# Reading a Nanobody Interface, One Candidate at a Time

The target is an EfeO-type cupredoxin-like domain-containing protein from Intrasporangium, and the binder is a nanobody. Both chains are numbered sequentially from their first residue shown.

Target sequence: MRVNRALPYAIGLLALFGAASCGSPDALSPEAIASAPVASRMEISVSGTTITPPPTQVELGVGQALELTVTVDHDDELHAHGFNGAEADLKAGKPTTVRLVGTESGVFEVETHDPALTILTVAVR

Starting nanobody sequence: QVQLVETGGGLVQAGGSLRLSCAASGRSISEKIMAWFRQAPGTEREFVALITWGGRTNYADSVKGRFVISRDNDKNMAYLQMNSLKSEDTAIYYCGALGPIPVDDDGNPPLIIYWGQGTQVTVSS

A model of the two together, with the target as the first chain:
Amino acid sequence: MRVNRALPYAIGLLALFGAASCGSPDALSPEAIASAPVASRMEISVSGTTITPPPTQVELGVGQALELTVTVDHDDELHAHGFNGAEADLKAGKPTTVRLVGTESGVFEVETHDPALTILTVAVR
Amino acid sequence: QVQLVETGGGLVQAGGSLRLSCAASGRSISEKIMAWFRQAPGTEREFVALITWGGRTNYADSVKGRFVISRDNDKNMAYLQMNSLKSEDTAIYYCGALGPIPVDDDGNPPLIIYWGQGTQVTVSS
């Protein structure tokens, strides 16, 4: 089996807890990505082609995380451009939460695949 | 899912050079943060280098100036050029890709790094 858990949560927790330092000194390290503070939480439901709430643009800082919870009415896939090619299988009726960390500035779309719907736009600055 | 296979490890004299390759399949790495980690016997896996999909890099202090991470998205490959090798660089080297997964039951997202099987690098004096 080739898929392993990469980094335990404890590494990210230790970095935040023990440093007492301001800011995230290395937003590009695996530890910084794992421990990025959650700046926003959103819940999105997709029923047929209806997206609730209607798609909007969310602001996110480099080094910050968005926790996005998606519920769909049929099995699908989620794809978050600009977030390390983040993908998740979506199972009908099961809320799925992904953590999207801003690592590069830009404006990126979060999409489903079947049908292809843009459910959120994230501006990373 | 992405599958990763590391090659290029071997025995090398101290002061020598070695180039590791990471072949990805199943999915394009063009949107992924790619990373190298290493693990010596009796130690935890430690970060070596990463490269973002936009080409920004970061290195562990212990390898900075000696190792160079790169990628070739057209070939779905990542690389680690290791120069001025030291005995303390002896380890199994793993290629990884950062990617989000659904958040587990305790609300803490695991950071999933998909790993290859590793390639042994042994530096002799």
């Amino acid at each position: 089996m080739r898929v392993n858990r990469a980094l335990p949560y404890a590494i990210g927790l230790l970095a935040l807890f023990g440093a007492a330092s301001c800011g995230s000194p290395d937003a590009l390290s695996p530890e910084a990505i794992a421990s990025a503070p959650v700046a926003s939480r959103m819940e999105i439901s997709v029923s047929g082609t209806t997206i609730t709430p209607p798609p909007t643009q969310v602001e996110l800082g480099v080094g910050q995380a968005l926790e996005l919870t998606v519920t769909v009415d049929h099995d699908d896939e989620l794809h978050a451009h600009g977030f390390n090619g983040a993908e998740a299988d979506l199972k009908a009726g099961k809320p799925t939460t992904v953590r999207l960390v801003g690592t590069e500035s830009g404006v990126f779309e979060v999409e489903t695949h079947d049908p292809a719907l843009t459910i959120l736009t994230v501006a990373v600055r | 899912q992405v599958q990763l296979v590391e090659t290029g490890g071997g025995l090398v004299q101290a002061g020598g050079s070695l180039r590791l390759s990471c072949a990805a399949s199943g999915r394009s790495i063009s949107e992924k943060i790619m990373a190298w980690f290493r693990q010596a016997p009796g130690t935890e896996r430690e970060f070596v280098a990463l490269i973002t999909w936009g080409g920004r890099t970061n290195y562990a202090d212990s390898v900075k100036g000696r190792f160079v991470i790169s990628r070739d998205n057209d070939k779905n490959m990542a690389y680690l050029q290791m120069n001025s090798l030291k005995s303390e660089d002896t380890a199994i080297y793993y290629c990884g890709a950062l990617g989000p997964i659904p958040v587990d039951d305790d609300g803490n997202p695991p950071l999933i790094i998909y790993w290859g099987q590793g390639t042994q690098v042994t530096v002799s004096s």

Every structure and every binding outcome described here was computed, not measured in a laboratory.

## 1. Phenylalanine at 53, valine at 101

The first candidate puts phenylalanine in place of Trp53 in CDR2 and valine in place of Ile101 in CDR3. In the parent sequence, Trp53 packs against Gly82, Glu104 and Phe108 of the target, while Ile101 only grazes the target's Val98. Does this double mutant enhance binding to the target?

Yes, it is predicted to enhance binding, and both mutations are carried forward. Phe53 keeps all three of Trp53's contacts. The pose shifts, and Val101 and the binder's Val103 now both pack on the target's Arg99. A smaller aromatic ring seems to be enough at position 53, though the two mutations can't be credited separately.

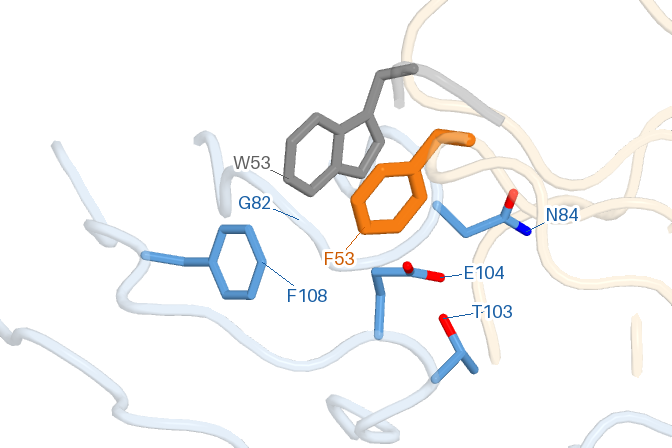
Phenylalanine in place of Trp53, with the old side chain in gray, the new one in orange and target residues Gly82, Asn84, Thr103, Glu104 and Phe108 in blue. These views use one predicted model apiece and draw its polar contacts as dashes; the text follows the consensus of the predictions, so the two can differ.

## 2. Leucine at 53 and 114

This candidate places leucine at two positions, in place of Phe53 in CDR2 and Tyr114 in CDR3. Phe53 sits on the target's Gly82, Glu104 and Phe108, and Tyr114 packs on the target's Ala6. Could you say whether this is a favorable change for binding the target?

It is predicted to be unfavorable, so the parent sequence stays as it was. Leu53 still reaches Gly82 and Glu104 but loses Phe108, and Leu114 has no lasting contact with the target. Leucine has no aromatic ring to set against the target's Phe108, which may be part of the cost.

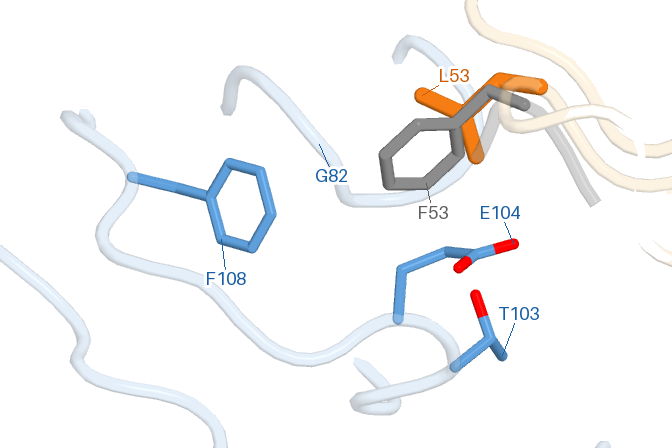
Leucine in place of Phe53, near target residues Gly82, Thr103, Glu104 and Phe108.

## 3. Tyrosine at 32, lysine at 50

Here tyrosine goes in place of Lys32 in CDR1 and lysine in place of Leu50 in CDR2. Lys32 lightly touches Asn84 and Gly85 of the target. Leu50 packs on the target's Leu28, Ser29 and Pro30. Does this variant lose affinity for the target?

Yes, a large loss of affinity is predicted, and neither mutation is kept. The model can't place this variant reliably on the target, so there are no new contacts to read. One plausible factor is that Lys50 would bring a positive charge to a mostly nonpolar patch, but the Lys32 mutation may matter too.

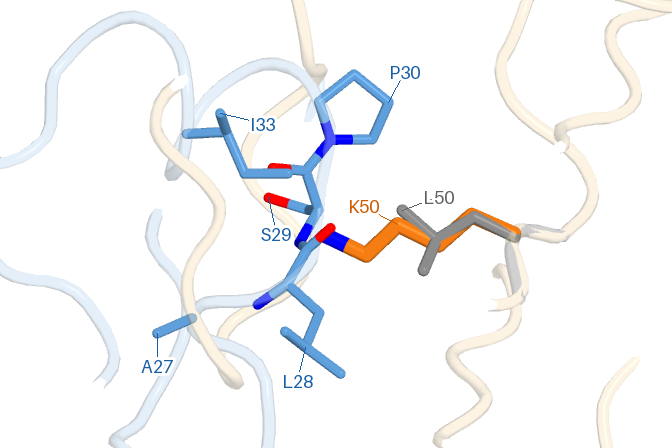
Lysine in place of Leu50, laid onto the parent's pose, with target residues Ala27, Leu28, Ser29, Pro30 and Ile33.

## 4. Leucine at 32 and 53

Leucine now replaces Lys32 and Phe53 together. Lys32 makes only light contact with the target's Asn84 and Gly85, while Phe53 packs on Gly82, Glu104 and Phe108. Does the pair enhance binding to the target?

No, it is predicted to reduce binding by a wide margin, and the parent sequence is unchanged. Once again the prediction offers no trustworthy placement, so the contacts can't say why. The candidate gives up a positive charge and an aromatic ring at the same time, and nothing here shows which loss matters more.

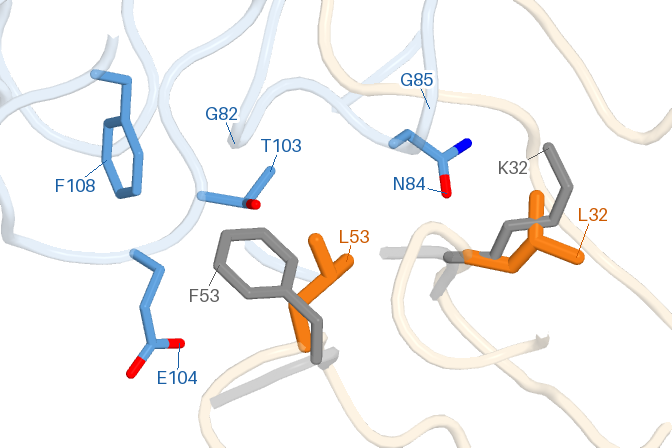
Leucine in place of Lys32 and of Phe53, laid onto the parent's pose, with target residues Gly82, Asn84, Gly85, Thr103, Glu104 and Phe108.

## 5. Serine at 50 and 57

This candidate has serine in place of Leu50 and of Thr57, both in CDR2. Leu50 covers the target's Leu28, Ser29 and Pro30, whereas Thr57 has no steady contact with the target. Is this a favorable change for binding?

No, the prediction is strongly unfavorable, and both mutations are dropped. No reliable pose emerges. Serine is smaller and more polar than leucine, so it would probably cover the target's Leu28 and Pro30 poorly. That makes position 50 the likelier source of trouble, though the pair was only tested together.

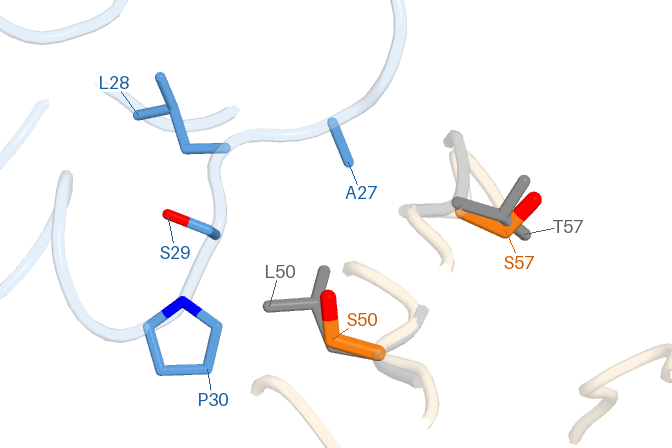
Serine in place of Leu50 and of Thr57, with target residues Ala27, Leu28, Ser29 and Pro30.

## 6. Leucine at 33, isoleucine at 52

Next come leucine in place of Ile33 in CDR1 and isoleucine in place of Thr52 in CDR2. Ile33 hydrogen-bonds through its backbone to the target's Asn84 and packs on Asn84 and Thr103. Thr52 hydrogen-bonds to the target's Glu104. Does this variant lose affinity for the target?

No, affinity is predicted to be about the same. The parent sequence is retained. Leu33 keeps its backbone bond and its packing on Asn84 but loses Thr103. Ile52 trades its hydrogen bond for packing on Leu28, Thr103 and Glu104. In a shifted pose, the binder's Arg27 gains a salt bridge with the target's Glu77, while Val101 and Val103 leave Arg99. These gains and losses may roughly cancel.

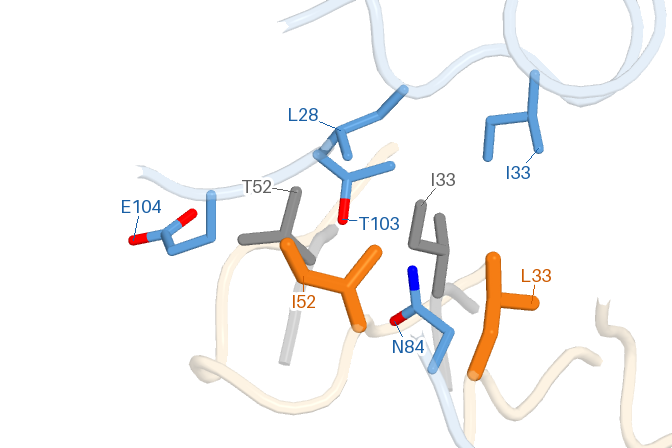
Leucine in place of Ile33 and isoleucine in place of Thr52, with target residues Leu28, Ile33, Asn84, Thr103 and Glu104.

## 7. Glutamine at 102, valine at 110

Two CDR3 prolines change here, with glutamine in place of Pro102 and valine in place of Pro110. Neither proline has a steady contact with the target. Does the double mutant enhance binding?

Yes, a large improvement is predicted, and both mutations are carried forward. The direct contacts explain little of it: Gln102 just brushes Ala88, Thr97 and Val98 of the target, and Val110 has no steady contact. The pose shifts, however, and the binder's Arg56 gains a salt bridge with the target's Glu104. Proline restricts the backbone, so removing two may let the loop settle better.

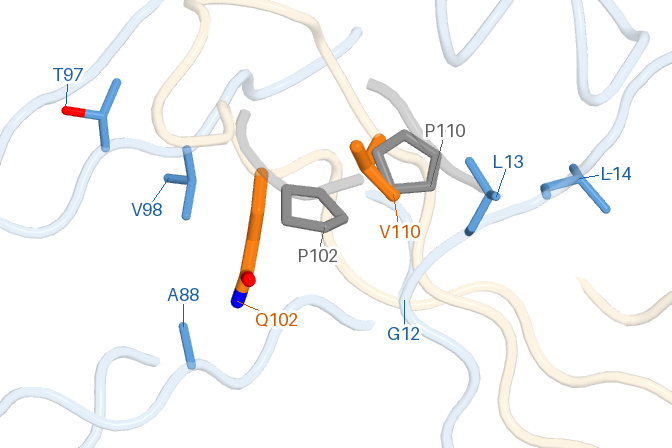
Glutamine in place of Pro102 and valine in place of Pro110, with target residues Gly12, Leu13, Leu14, Ala88, Thr97 and Val98.

## 8. Leucine at 53, histidine at 98

This candidate combines leucine in place of Phe53 with histidine in place of Leu98 in CDR3. Phe53 packs on the target's Gly82, Glu104 and Phe108, and Leu98 skims Ile33, Asn84 and Gly85. Is this favorable for binding the target?

No, it is predicted to be unfavorable, and the parent sequence stands. His98 now packs on the target's Asn84, but Leu53 loses Phe108 and the binder's Arg56 no longer packs on Glu104. The missing aromatic ring at position 53 is a reasonable suspect, though His98 can't be cleared.

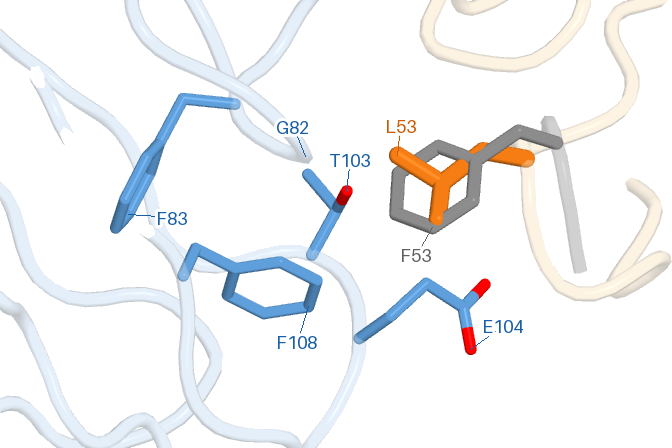
Leucine in place of Phe53, with target residues Gly82, Phe83, Thr103, Glu104 and Phe108.

## 9. Asparagine at 54, proline at 110

Asparagine goes in place of Gly54 in CDR2, and proline in place of Val110. Gly54 barely meets the target's Glu104, and Val110 has no steady contact. Does this variant lose affinity for the target?

Yes, a large loss is predicted, and neither mutation is kept. Asn54 does pack on Glu104, and Pro110 grazes the target's Tyr9, but the pose shifts and the binder's Pro109 leaves Arg99. Proline's rigidity may disturb the loop, although the pair doesn't isolate that effect.

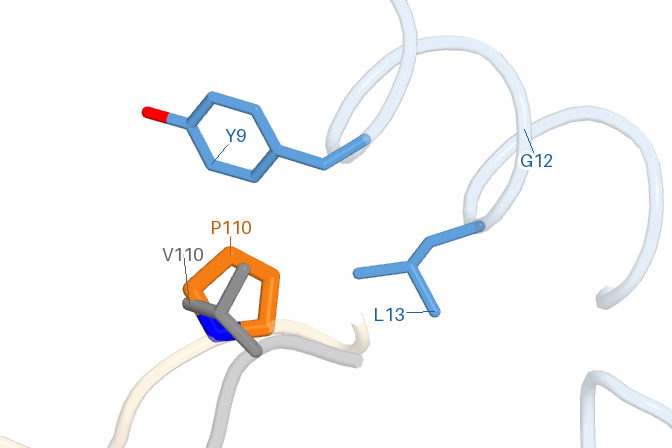
Proline in place of Val110, with target residues Tyr9, Gly12 and Leu13.

## 10. Tyrosine at 27, leucine at 113

Here tyrosine takes the place of Arg27 in CDR1 and leucine that of Ile113 in CDR3. Arg27 forms salt bridges with the target's Glu77 and Glu87, while Ile113 lightly touches Tyr9. Does the variant enhance binding?

No, it is predicted to reduce binding greatly, and the parent sequence is kept. Neither new residue holds a steady contact. The pose shifts, costing Leu50 its packing on the target's Leu28, Arg56 its salt bridge with Glu104 and Val103 its backbone pairing with Thr97. Tyrosine can't replace arginine's charge, but these wider losses suggest that the shifted pose matters more.

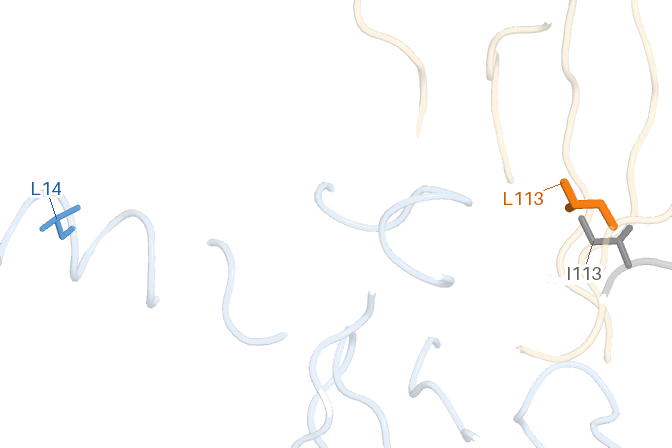
Leucine in place of Ile113, with target residue Leu14.

## 11. Tyrosine at 54, lysine at 114

This candidate carries tyrosine in place of Gly54 and lysine in place of Tyr114. Gly54 scarcely touches the target's Glu104, and Tyr114 scarcely touches Glu87. Could this be a favorable change?

It is predicted to be neutral, neither favorable nor harmful, so it isn't carried forward. Tyr54 packs on Glu104, but Lys114 finds no steady partner, and in the shifted pose Val103 loses its backbone pairing with the target's Thr97. The added contact may simply offset the lost one.

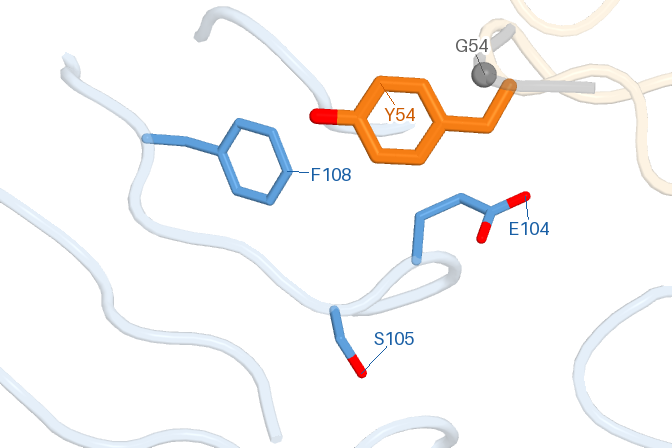
Tyrosine in place of Gly54, with target residues Glu104, Ser105 and Phe108.

## 12. Phenylalanine at 50, methionine at 56

Two CDR2 residues change, with phenylalanine in place of Leu50 and methionine in place of Arg56. Leu50 packs on the target's Leu28. Arg56 packs on Leu28 and Glu104, hydrogen-bonds to the backbone of Thr103 and forms a salt bridge with Glu104. Does this variant lose affinity?

Yes, affinity is predicted to fall, and the parent sequence remains. Phe50 spreads over Leu28, Ser29 and Pro30, and Met56 packs on Pro25 and Leu28. Methionine is uncharged, so it can't restore the salt bridge with Glu104, which probably outweighs the extra packing.

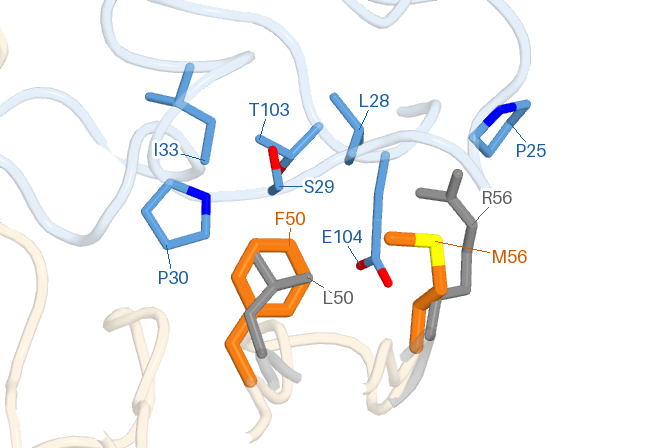
Phenylalanine in place of Leu50 and methionine in place of Arg56, with target residues Pro25, Leu28, Ser29, Pro30, Ile33, Thr103 and Glu104.

## 13. Isoleucine at 100, alanine at 109

In CDR3, isoleucine goes in place of Pro100 and alanine in place of Pro109. Pro100 packs on the target's Ala86, and Pro109 on Arg99. Does this candidate enhance binding to the target?

Yes, it is predicted to enhance binding, and both mutations are carried forward. Ile100 reaches Ala86, Ala88 and Val98, and Ala109 stays on Arg99. The binder's Lys32 also gains a hydrogen bond to the backbone of Asn84. Isoleucine's nonpolar side chain seems to suit its nonpolar neighbors, though Ala109 may contribute as well.

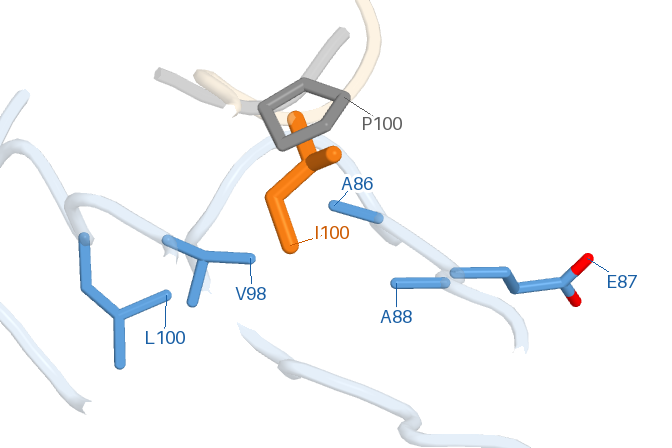
Isoleucine in place of Pro100, with target residues Ala86, Glu87, Ala88, Val98 and Leu100.

## 14. Arginine at 54, alanine at 110

Arginine now stands in place of Gly54 and alanine in place of Val110. Gly54 has only a slight contact with the target's Glu104, and Val110 has none that lasts. Is this a favorable change for binding?

The prediction is neutral, and the parent sequence is unchanged. Arg54 packs on Glu104 and hydrogen-bonds to the backbone of Ser105, Ala110 packs on Pro8, and the binder's Arg27 adds a salt bridge with Glu77. The contacts don't explain why so many additions bring no expected gain.

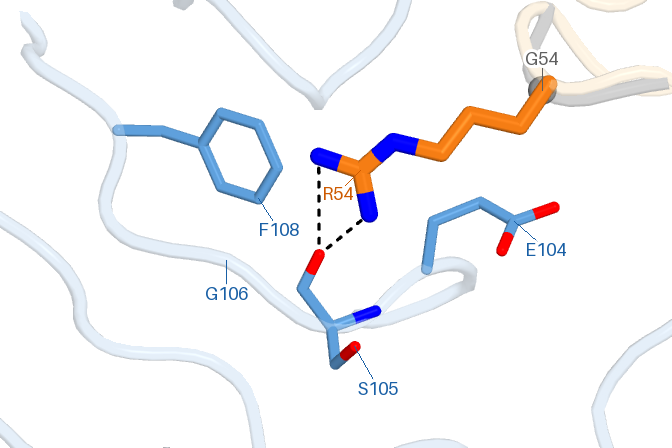
Arginine in place of Gly54, with target residues Glu104, Ser105, Gly106 and Phe108.

## 15. Valine at 98, leucine at 101

This candidate has valine in place of Leu98 and leucine in place of Val101. Leu98 brushes the target's Ile33 and Asn84. Val101 packs on Ile33 and Arg99 and pairs with Arg99 backbone to backbone. Does the variant lose affinity for the target?

Yes, affinity is predicted to drop, and both mutations are set aside. Val98 touches the same residues as before. Leu101 keeps its pairing and its place on Arg99 but swaps Ile33 for Ala34, and Lys32 loses a hydrogen bond to the backbone of Gly85. Leucine's different shape may fit less well at 101, but these modest changes don't settle it.

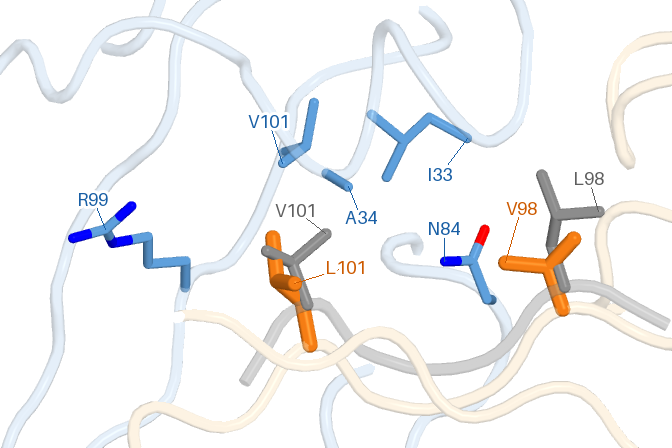
Valine in place of Leu98 and leucine in place of Val101, with target residues Ile33, Ala34, Asn84, Arg99 and Val101.

## 16. Leucine at 27, tyrosine at 55

Leucine goes in place of Arg27 and tyrosine in place of Gly55 in CDR2. Arg27 forms a salt bridge with the target's Glu87, and Gly55 barely touches Glu104. Does this pair enhance binding?

No, binding is predicted to be essentially unaltered, and the parent sequence stays. Neither new residue has a steady contact, though the binder's Lys32 now packs on Asn84. The salt bridge at position 27 may contribute little overall, unless the Gly55 mutation hides its loss.

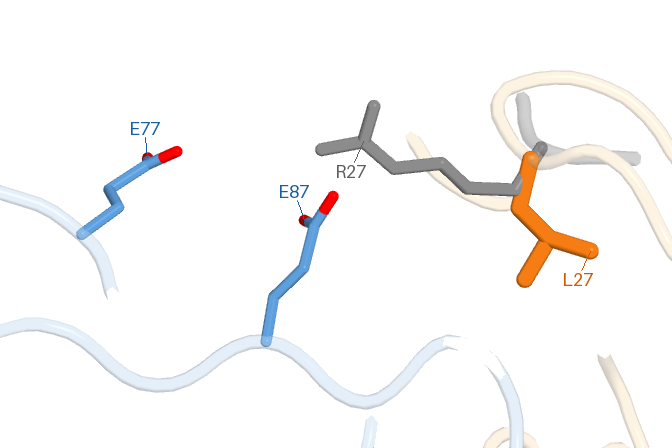
Leucine in place of Arg27, with target residues Glu77 and Glu87.

## 17. Glutamine at 54, arginine at 103

Here glutamine takes the place of Gly54 and arginine that of Val103. Gly54 skims the target's Glu104. Val103 pairs backbone to backbone with Thr97 and packs on Thr97 and Arg99. Is this change favorable for binding the target?

No, it is predicted to be highly unfavorable, and neither mutation is kept. Gln54 packs on Glu104, and Arg103 forms a salt bridge with Glu67. But Arg103 also lies close to the target's Arg99, and repulsion between the two positive charges, along with the lost Val103 contacts, probably costs more than the new bridge returns.

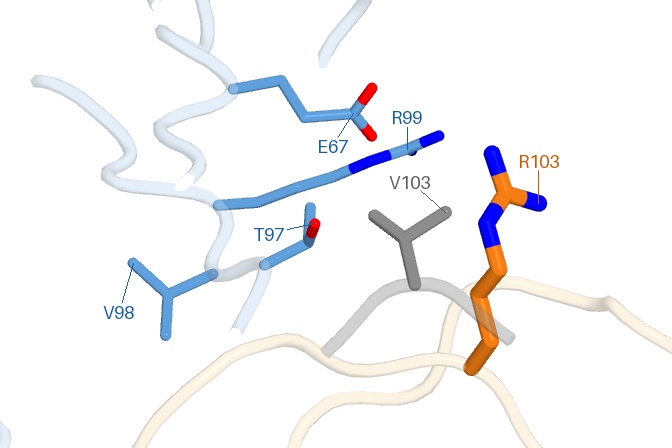
Arginine in place of Val103, with target residues Glu67, Thr97, Val98 and Arg99.

## The best design and what this target wants

The best design overall is the candidate from section 13, predicted to bind far better than the starting nanobody. It carries Phe53, Ile100, Val101, Gln102, Ala109 and Val110.

Final nanobody sequence: QVQLVETGGGLVQAGGSLRLSCAASGRSISEKIMAWFRQAPGTEREFVALITFGGRTNYADSVKGRFVISRDNDKNMAYLQMNSLKSEDTAIYYCGALGIVQVDDDGNAVLIIYWGQGTQVTVSS

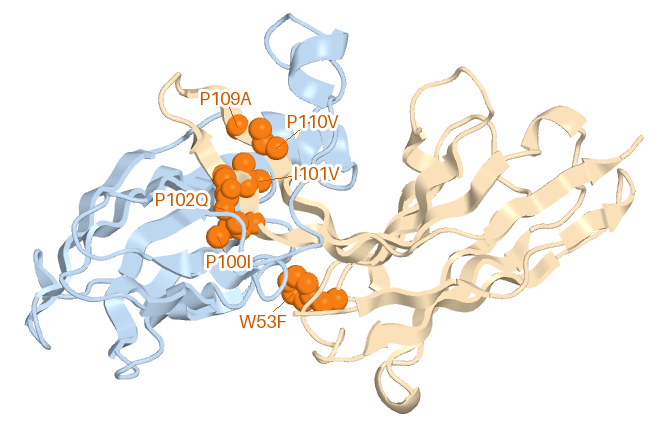
The whole final complex, with the target in pale blue, the binder in pale orange and the side chains that differ from the start as orange spheres.

The predictions favor an aromatic side chain at position 53, where phenylalanine meets the target's Gly82 and Glu104. Leucine there did worse every time, always alongside another mutation. Position 50 favors leucine against Leu28 and Ser29: lysine, serine and phenylalanine all came out worse, again in pairs. Position 56 favors arginine, which can bridge to Glu104.

In CDR3, the predictions favor compact nonpolar side chains beside the target's strands: isoleucine at 100, and valine at 101 and 103. A positive charge at 103 is best avoided because the target's Arg99 is close by. Prolines at 102 and 110 also look unhelpful, though neither was tested alone.

Other positions are less clear. Larger residues at 54 gain contacts without any predicted benefit. Arg27 can pair with Glu87, yet its loss was costly in one pairing and neutral in another. The broad lesson is to keep nonpolar, aromatic and charged side chains where the target offers matching partners, and not to treat an added contact as proof of better binding.